# Substitutions in an antibody Fv against CsgE

The target is curli production assembly/transport component CsgE, from Gammaproteobacteria.

Target sequence: MSRALLAVVALCCALGSHARAGEDEIMGFIVDSTISHIGREFYRSFSDRLRDTSKLDFNLVVRERPDARWGSLVWVEYERNVVYRQFLRPNTSQLQDEARAAADLVLEAIAQQKLQRLLQDTHDLERDEI

Starting Fv, with heavy (HC) and light (LC) chains each numbered sequentially: VH: QVQLQESGPGLVKPSETLSLTCTVSGFSVSSYTLHWVRQAPGKGLEWLGVIFRNGATAYNTPFTSRLTISVDTSKNQFSLKLSSVTAADTAVYYCARDKGVVIQHWGQGTLVTVSS VL: EIVLTQSPDFQSVTPKEKVTITCRASQSIDYYLHWYQQKPDQSPKLLIKHASTLLSGIPSRFSGSGSGTDFTLTINSLEAEDAATYYCQQDYGIYLTFGQGTKLEIK

Predicted starting complex, target first:
């Protein structure tokens, strides 16, 4: 442990065990970079699903490029890699279902990426789909 | 494991419809975003269009009126139809796949010649 | 429409030399740029995604850099098998575009 970490631990002991509970309260962020009503509705359903189905111990960015003719292109980035990309049509009921499916796919992609890192030290398998 | 293979006629007459099928294995067409790309002999790559997992399509602007991309989930295939072809449509046609990352898996390509 | 302009169109290079290929976008595309290698009679092969991320199995002599409008593919010590045509490609929006290509030949 660093000397700065030791100083923080000593201060936290004086204030009780709140610092350890604070680590359990540190959660990742799902950044909303959407623009349109379609994008914001996707973001709400997507992030609600992630909060309901995961520890949220990762950071994501949700981005959108509206297309006036066809709807909106929406994508999700994890550690500067695109892990979900979909074109969304303006149908509110399907939009919620698509956003929830997106959350499930993103969780799978994150899990696969974490597993790939563990295995790369022992094997030369290609894992570039995500 | 993951494979894509284009099939269709190698020769198409001008003004007719070019029709190609991409047969895939190692994955379901319904789980990925699917593209068509072509390359005229000696020329660069030209993106034609895409079909997303939800069935939405987008076509490159010059092809908007002539191009249709569709999926047949029961046969695990997706297809391209390009109407009113001319000699300028002579090219190698590729089908390709991405999962929201980038196009990484490509078919072998099939040459289509438009000639009388 | 986002136009990608590559430079040079052609380059004849001695093995072991450093090669630099540039790609300029007509508008900012952040880091949504990818590099492909295509050898004669073959399908394109993805080398680099998102400007700088090298794909698994691609030799470390390949690298990519840039963001916004100006991007570079570098081959640090050219090998004979690197003779190919190289394309940049963007997917910033729904419509994908490719650069016109850069052909590398070995002297």
């Amino acid at each position: 442990m660093s000397r700065a970490l030791l100083a923080v631990v000593a201060l936290c002991c004086a204030l009780g065990s709140h610092a350890r509970a604070g680590e359990d309260e540190i959660m990742g962020f799902i950044v909303d970079s959407t623009i349109s009503h379609i994008g914001r509705e996707f973001y709400r359903s997507f992030s609600d699903r992630l909060r309901d189905t995961s520890k949220l111990d990762f950071n994501l960015v949700v981005r959108e490029r509206p297309d006036a003719r066809w709807g909106s292109l929406v994508w999700v980035e994890y550690e500067r890699n695109v892990v979900y990309r979909q074109f969304l049509r303006p149908n509110t009921s399907q939009l919620q279902d698509e956003a929830r499916a997106a959350a499930d796919l993103v969780l799978e992609a994150i899990a696969q990426q974490k597993l790939q890192r563990l295995l790369q030290d022992t094997h030369d398998l290609e894992r570039d789909e995500i | 494991q993951v494979q894509l293979q284009e099939s269709g006629p190698g020769l198409v007459k001008p003004s007719e419809t070019l029709s190609l099928t991409c047969t895939v294995s190692g994955f379901s067409v319904s789980s990925y975003t699917l593209h068509w790309v072509r390359q005229a002999p000696g020329k660069g790559l030209e993106w034609l269009g895409v079909i997303f997992r939800n069935g939405a399509t987008a076509y490159n602007t010059p092809f908007t009126s002539r191009l249709t991309i569709s999926v047949d989930t029961s046969k695990n295939q997706f297809s391209l139809k390009l109407s009113s072809v001319t000699a300028a449509d002579t090219a190698v046609y590729y089908c390709a796949r991405d999962k929201g990352v980038v196009i990484q898996h490509w078919g072998q390509g099939t040459l289509v010649t438009v000639s009388s | 429409e986002i136009v990608l302009t590559q430079s040079p169109d052609f380059q004849s290079v001695t093995p072991k030399e450093k090669v630099t290929i540039t790609c300029r976008a007509s508008q900012s595309i952040d880091y949504y740029l990818h590099w492909y290698q295509q050898k004669p009679d073959q399908s394109p092969k993805l080398l680099i995604k998102h400007a700088s991320t090298l794909l698994s199995g691609i030799p470390s002599r390949f690298s990519g850099s840039g963001s916004g409008t100006d991007f570079t593919l570098t081959i640090n010590s050219l090998e004979a098998e690197d003779a190919a045509t190289y394309y940049c490609q963007q997917d910033y929006g729904i419509y994908l575009t490719f650069g016109q290509g850069t052909k590398l030949e070995i002297k």

All structures and binding effects here are computed rather than measured.

## Step 1: HC Gly100→Leu, LC His50→Trp

HC Gly100 in CDR-H3 grazes target Val82, Tyr84 and Arg85, while LC His50 in CDR-L2 rests against target Asn81 and Val82. Should both be enlarged, predicted recognition continues essentially unaltered, so neither substitution is kept.

The leucine meets target Val83 and Tyr84 and makes a backbone hydrogen bond with Arg85, to no evident benefit. The tryptophan inherits the histidine's partners.

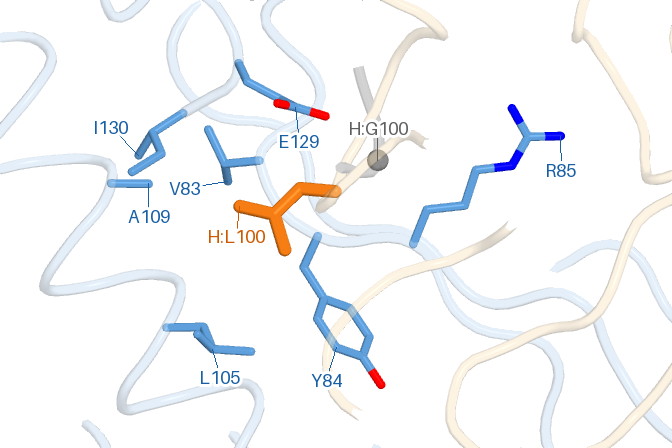
HC Gly100→Leu near target Val83, Tyr84 and Arg85, with the old side chain gray, the new one orange and target residues blue. In every panel, a dashed line is a polar contact in that particular model; a bond that most other predictions lack is treated as absent in the text.

## Step 2: HC Tyr32→Asn, LC Gln27→Tyr

HC Tyr32 in CDR-H1 brushes target Glu129, and LC Gln27 in CDR-L1 has no lasting contact. Altering both leaves the modelled grip about as it was, and neither substitution is retained.

Neither newcomer engages CsgE steadily, suggesting that these positions are peripheral.

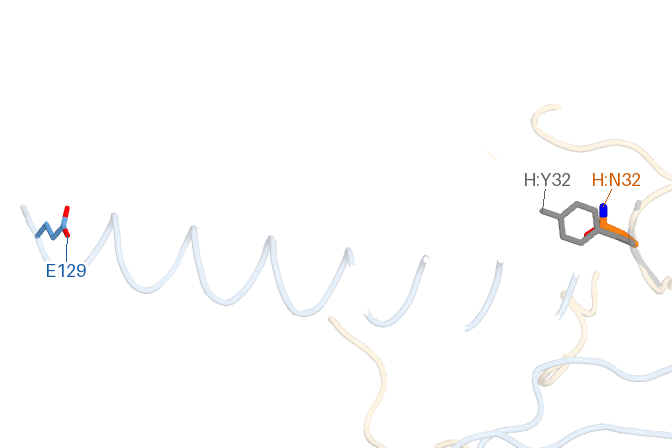
HC Tyr32→Asn near target Glu129.

## Step 3: LC Tyr31→Thr, Lys49→Asn, Ile94→Trp

LC Tyr31 in CDR-L1 hydrogen-bonds to target Glu77, framework LC Lys49 grazes target Asn81, and LC Ile94 in CDR-L3 lies against target Phe87. In this binder, the substitutions greatly reduce predicted binding and are dropped.

No reliable pose emerges. Threonine may be too short to reach the glutamate, or tryptophan too bulky to fit.

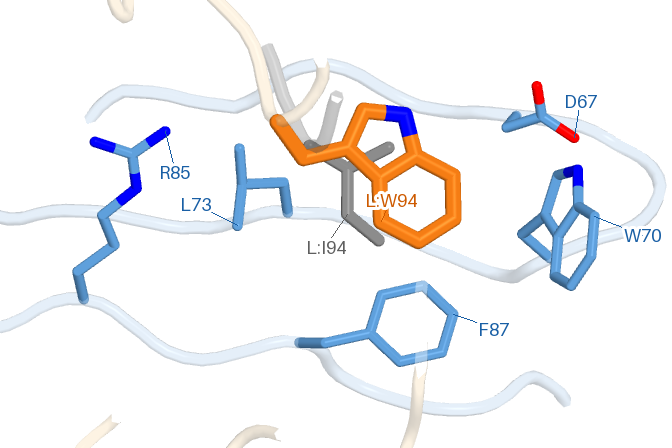
LC Ile94→Trp near target Trp70, Leu73 and Phe87.

## Step 4: LC Tyr32→Phe

LC Tyr32 in CDR-L1 leans on target Trp75 and hydrogen-bonds to it, Arg63 and Glu77. Should its hydroxyl go, computed recognition hardly changes, and the starting design stays.

Phenylalanine keeps only the packing against target Trp75. The hydrogen bonds may be dispensable, or offset by new salt bridges from HC Arg53 and Lys99.

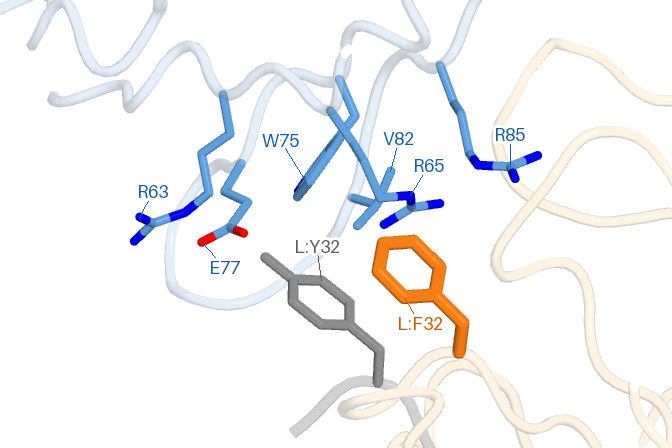
LC Tyr32→Phe near target Arg63, Trp75 and Glu77.

## Step 5: LC Tyr31→Asp, Tyr32→Lys, Lys49→His

Both LC tyrosines that bond to target Glu77 become charged residues, and histidine replaces the lysine near target Asn81. The predicted grip is thereby loosened, and the set is discarded.

The pose is uncertain, but aspartate could repel the glutamate, and lysine offers target Trp75 no ring.

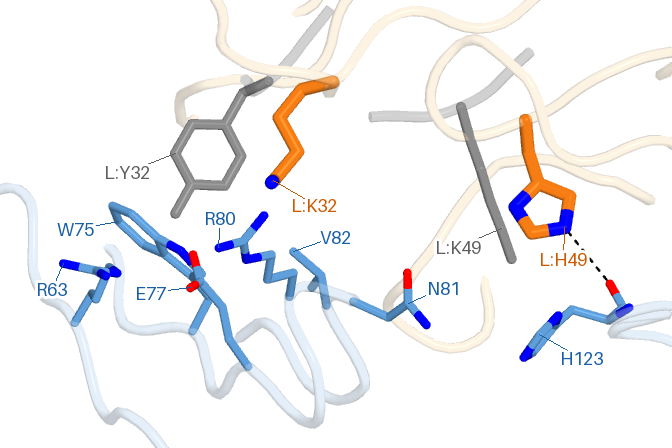
LC Tyr32→Lys and Lys49→His near target Trp75, Glu77 and Asn81.

## Step 6: HC Asn54→Glu, LC His50→Leu, LC Asp91→Trp

HC Asn54 in CDR-H2 hydrogen-bonds with target Phe87, Arg89 and Glu98. LC His50 touches target Asn81 and Val82, and LC Asp91 in CDR-L3 holds target Arg85. Replacing all three reduces modelled binding, so the originals stay.

No dependable pose shows why, though the new glutamate might repel target Glu98.

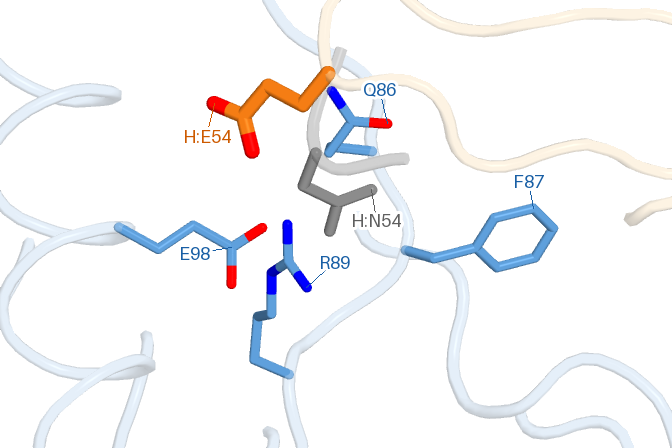
HC Asn54→Glu near target Arg89 and Glu98.

## Step 7: HC Lys99→Tyr, LC Leu55→Val

HC Lys99 in CDR-H3 skims target Val83, Glu129 and Ile130, while LC Leu55 in CDR-L2 has no steady partner. Should both change, recognition is expected to stay similar, and neither substitution is adopted.

The tyrosine hydrogen-bonds to target Glu108, but HC Asn54 loses its bond to target Arg89. Gains and losses may cancel.

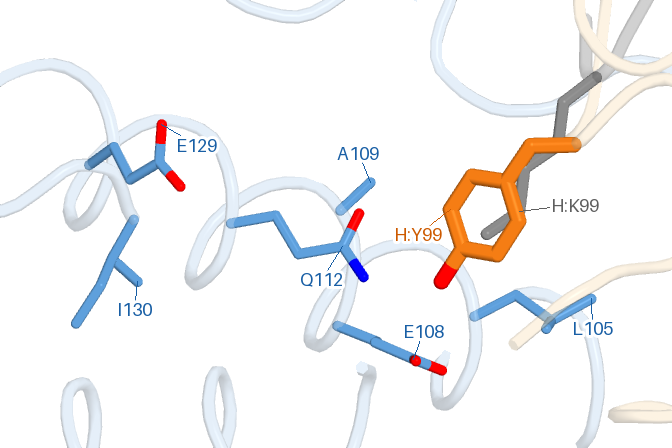
HC Lys99→Tyr near target Glu108 and Glu129.

## Step 8: HC Arg53→Trp, Arg97→Ser

HC Arg53 in CDR-H2 lightly touches target Tyr84, Gln86 and Leu105, while HC Arg97 in CDR-H3 makes no stable contact. With both altered, the computed grip is much as it was, so the arginines remain.

Tryptophan settles against those same residues, but closer packing apparently brings no net advantage.

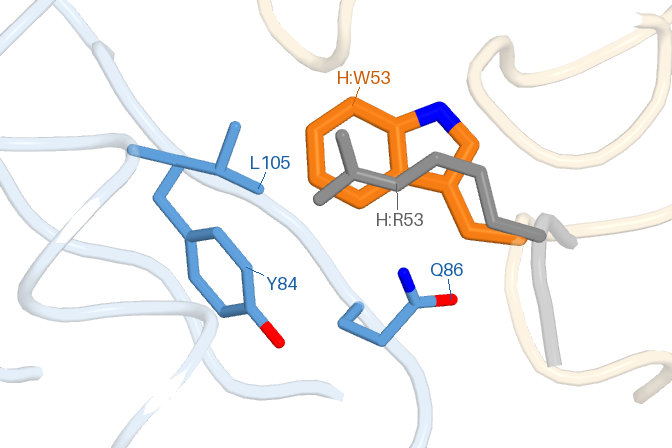
HC Arg53→Trp near target Tyr84, Gln86 and Leu105.

## Step 9: HC Val101→Asn

HC Val101 in CDR-H3 only brushes target Val82 and Glu129. In this binder, asparagine boosts predicted binding, giving a new best design so far.

It nestles against target Val82, Tyr84 and Arg85 and hydrogen-bonds to the backbones of Val82 and Ile130. Its amide probably satisfies exposed backbone groups on the target strand, which valine's hydrocarbon cannot do.

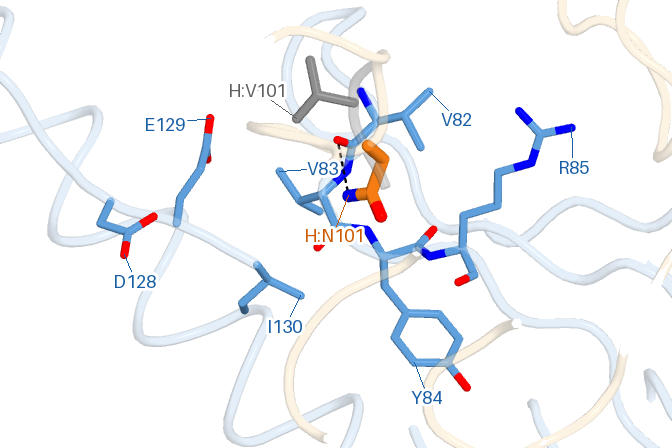
HC Val101→Asn near target Val82, Tyr84, Arg85 and Ile130.

## Step 10: HC Phe52→Tyr, LC Tyr32→Phe, LC Tyr92→Phe

HC Phe52 in CDR-H2 contacts target Leu73, Gln86 and Phe87. LC Tyr32 bonds to target Arg63, Trp75 and Glu77, and LC Tyr92 in CDR-L3 lies along target Arg65. Should these substitutions be made, predicted recognition improves, and all three carry forward.

HC Tyr52 trades target Leu73 for Arg85, LC Phe32 covers target Trp75 and Val82, and the LC Phe92 backbone bonds to target Arg65. LC Tyr32→Phe alone was neutral earlier, so the gain probably involves the others or their combination.

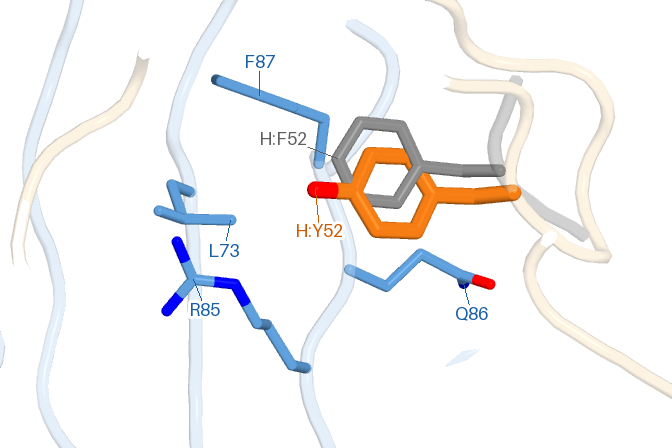
HC Phe52→Tyr near target Arg85, Gln86 and Phe87.

## Step 11: HC Ala56→Val, Asn101→Ala

HC Ala56 in CDR-H2 touches target Phe87, and HC Asn101 now bonds to the target backbone at Val82, Val83 and Arg85. Altering both loosens the modelled grip, and the pair is rejected.

Valine additionally reaches target Arg89, but alanine forfeits those hydrogen bonds. That is the likelier cause, although it is not isolated here.

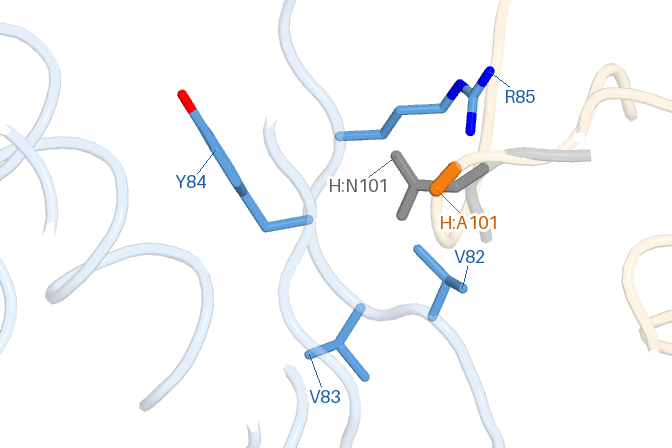
HC Asn101→Ala near target Val82, Val83 and Arg85.

## Step 12: HC Ala58→Phe

HC Ala58 in CDR-H2 sits against target Trp70 and Phe87. In this binder, phenylalanine sharply reduces predicted binding and is not kept.

The ring touches target Phe87 but not Trp70, and HC Arg53 and Asn54 lose hydrogen bonds. Bulk in an already snug spot probably displaces the loop.

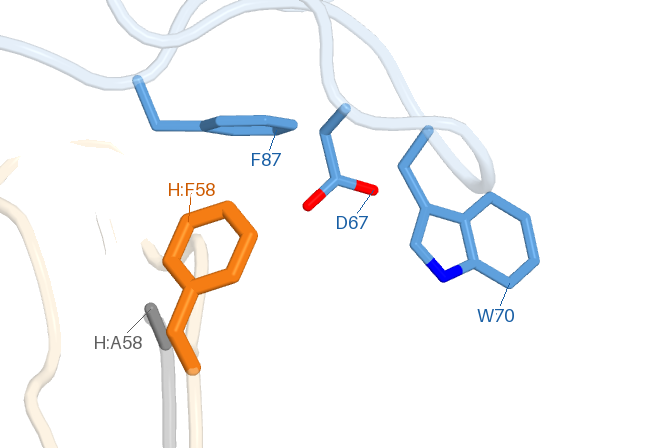
HC Ala58→Phe near target Trp70 and Phe87.

## Step 13: HC Asn54→Arg, LC Ile94→Pro

HC Asn54 bonds with target Gln86, Phe87 and Glu98, while LC Ile94 contacts target Arg65, Asp67 and Phe87. Should both be replaced, computed recognition improves, making this the best design so far.

The pose shifts. Arginine lies against Asp97 and Glu98 on the target helix, forming a salt bridge with the latter, and proline stays beside target Phe87. Charge pairing and a stiffer CDR-L3 could each contribute.

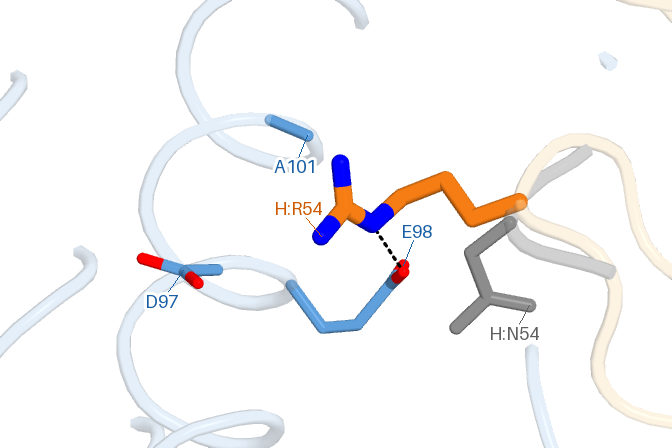
HC Asn54→Arg near target Asp97 and Glu98, with the old binder overlaid on the new pose.

## Step 14: HC Tyr52→Phe

HC Tyr52, now resting on target Gln86, loses its hydroxyl. The predicted grip is thereby greatly loosened, so tyrosine stays.

No trustworthy pose results, and the preceding contacts do not explain the loss. Phenylalanine served earlier, so the hydroxyl seems to matter in this newer context.

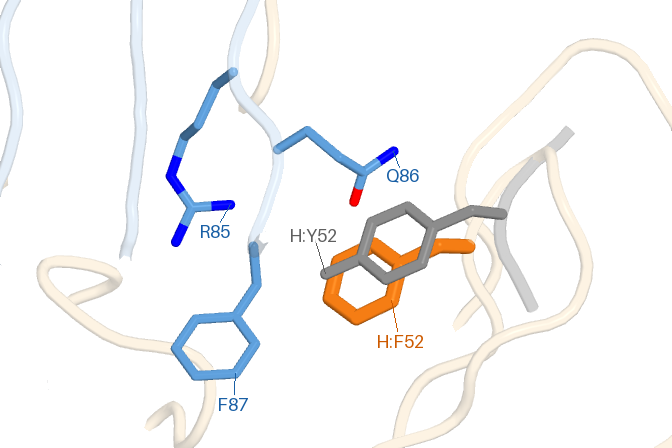
HC Tyr52→Phe near target Gln86 and Phe87.

## Step 15: HC Ala58→Phe, Asp98→Glu

Neither HC Ala58 nor HC Asp98 in CDR-H3 has a steady target contact at this point. In this binder, the pair boosts predicted binding and carries forward.

Phenylalanine meets target Phe87 and Arg89, glutamate grazes target Arg85, and HC Tyr52 hydrogen-bonds to the target Phe87 backbone. The shifted pose may have made room for the ring disfavored in step 12, though the glutamate could also contribute.

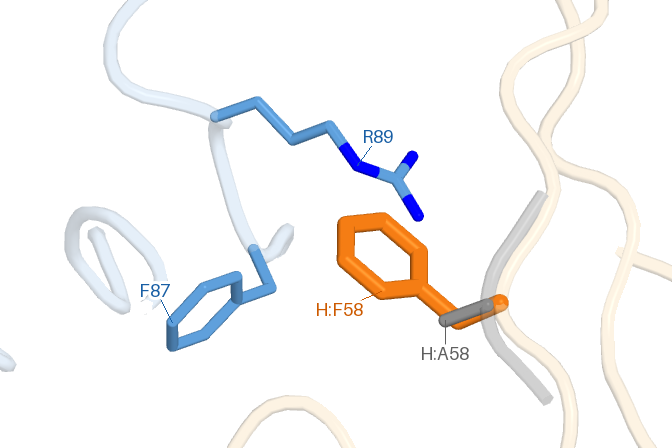
HC Ala58→Phe near target Phe87 and Arg89.

## Step 16: LC Phe32→Tyr, Pro94→Leu

LC Phe32 presses against target Trp75, Val82 and Arg85, and LC Pro94 against target Trp70 and Phe87. Should both change, modelled recognition deteriorates severely, so neither substitution is kept.

The pose is unresolved. A hydroxyl tolerated earlier may no longer fit, or the loop may now depend on proline's rigidity.

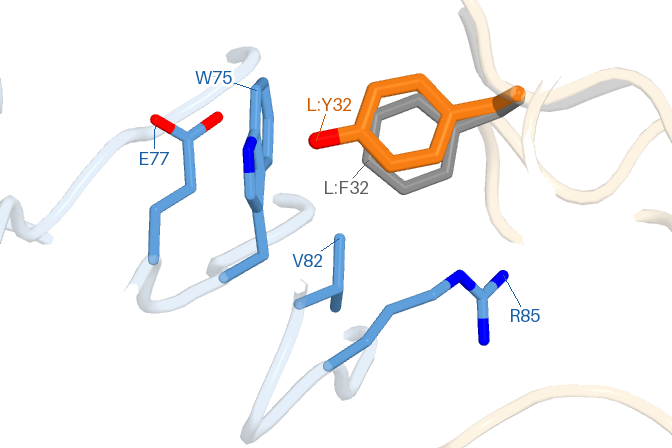
LC Phe32→Tyr near target Trp75, Val82 and Arg85, with the variant overlaid on the earlier pose.

## Step 17: HC Gly100→Trp, HC Asn101→Ile, LC Gly93→Leu

HC Gly100 skims target Val82, HC Asn101 bonds to the target backbone at Val82 and Arg85, and the backbone of LC Gly93 in CDR-L3 bonds to target Arg85. All become hydrophobic residues. The predicted grip is thereby much loosened, and the set is dropped.

The pose moves, with tryptophan reaching target Asn81, Val83 and Gln113, isoleucine staying on the strand, and leucine meeting target Trp70 and Phe87. This packing apparently cannot replace the lost hydrogen bonds.

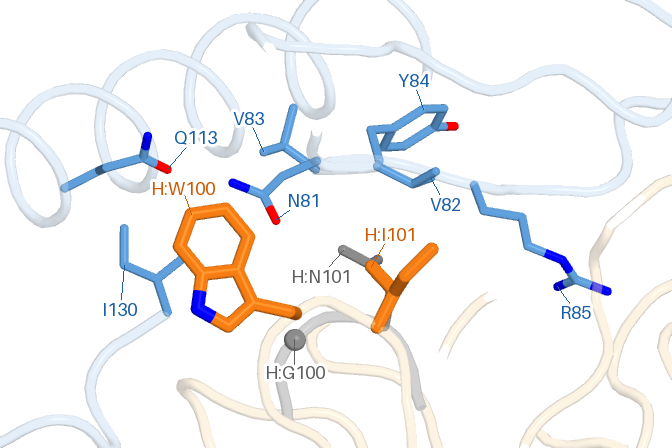
HC Asn101→Ile and Gly100→Trp near target Val82, Val83, Arg85 and Gln113.

## What CsgE wants from a binder

The overall best design comes from step 15 and is predicted to bind far better than the start. It carries HC Phe52→Tyr, Asn54→Arg, Ala58→Phe, Asp98→Glu and Val101→Asn, plus LC Tyr32→Phe, Tyr92→Phe and Ile94→Pro.

Final sequence: VH: QVQLQESGPGLVKPSETLSLTCTVSGFSVSSYTLHWVRQAPGKGLEWLGVIYRRGATFYNTPFTSRLTISVDTSKNQFSLKLSSVTAADTAVYYCAREKGNVIQHWGQGTLVTVSS VL: EIVLTQSPDFQSVTPKEKVTITCRASQSIDYFLHWYQQKPDQSPKLLIKHASTLLSGIPSRFSGSGSGTDFTLTINSLEAEDAATYYCQQDFGPYLTFGQGTKLEIK

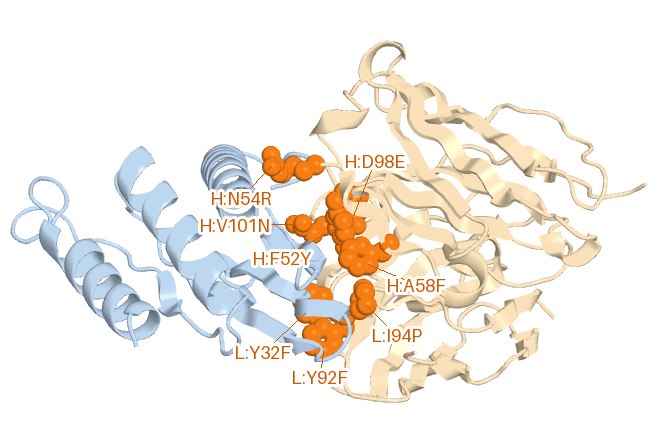
The final complex, with the target pale blue, the binder pale orange and side chains that differ from the start as orange spheres.

The predictions favor hydrogen bonds to the target backbone from Val82 to Phe87, supplied by a small amide at HC 101 and tyrosine at HC 52. Around these, they favor rings: LC Phe32 and Phe92 against target Trp75, LC Pro94 against target Trp70 and Phe87, and HC Phe58 where the pose leaves room. The favored design also pairs HC Arg54 with target Glu98, LC Asp91 with target Arg85, and LC Tyr31 with target Glu77.

They disfavor combinations that make HC 101 nonpolar, put an acid at HC 54, replace the rings at LC 31 and 32 with short or charged residues, or enlarge LC 94. Extra packing alone promises little, and a side chain's predicted value can change once the pose shifts.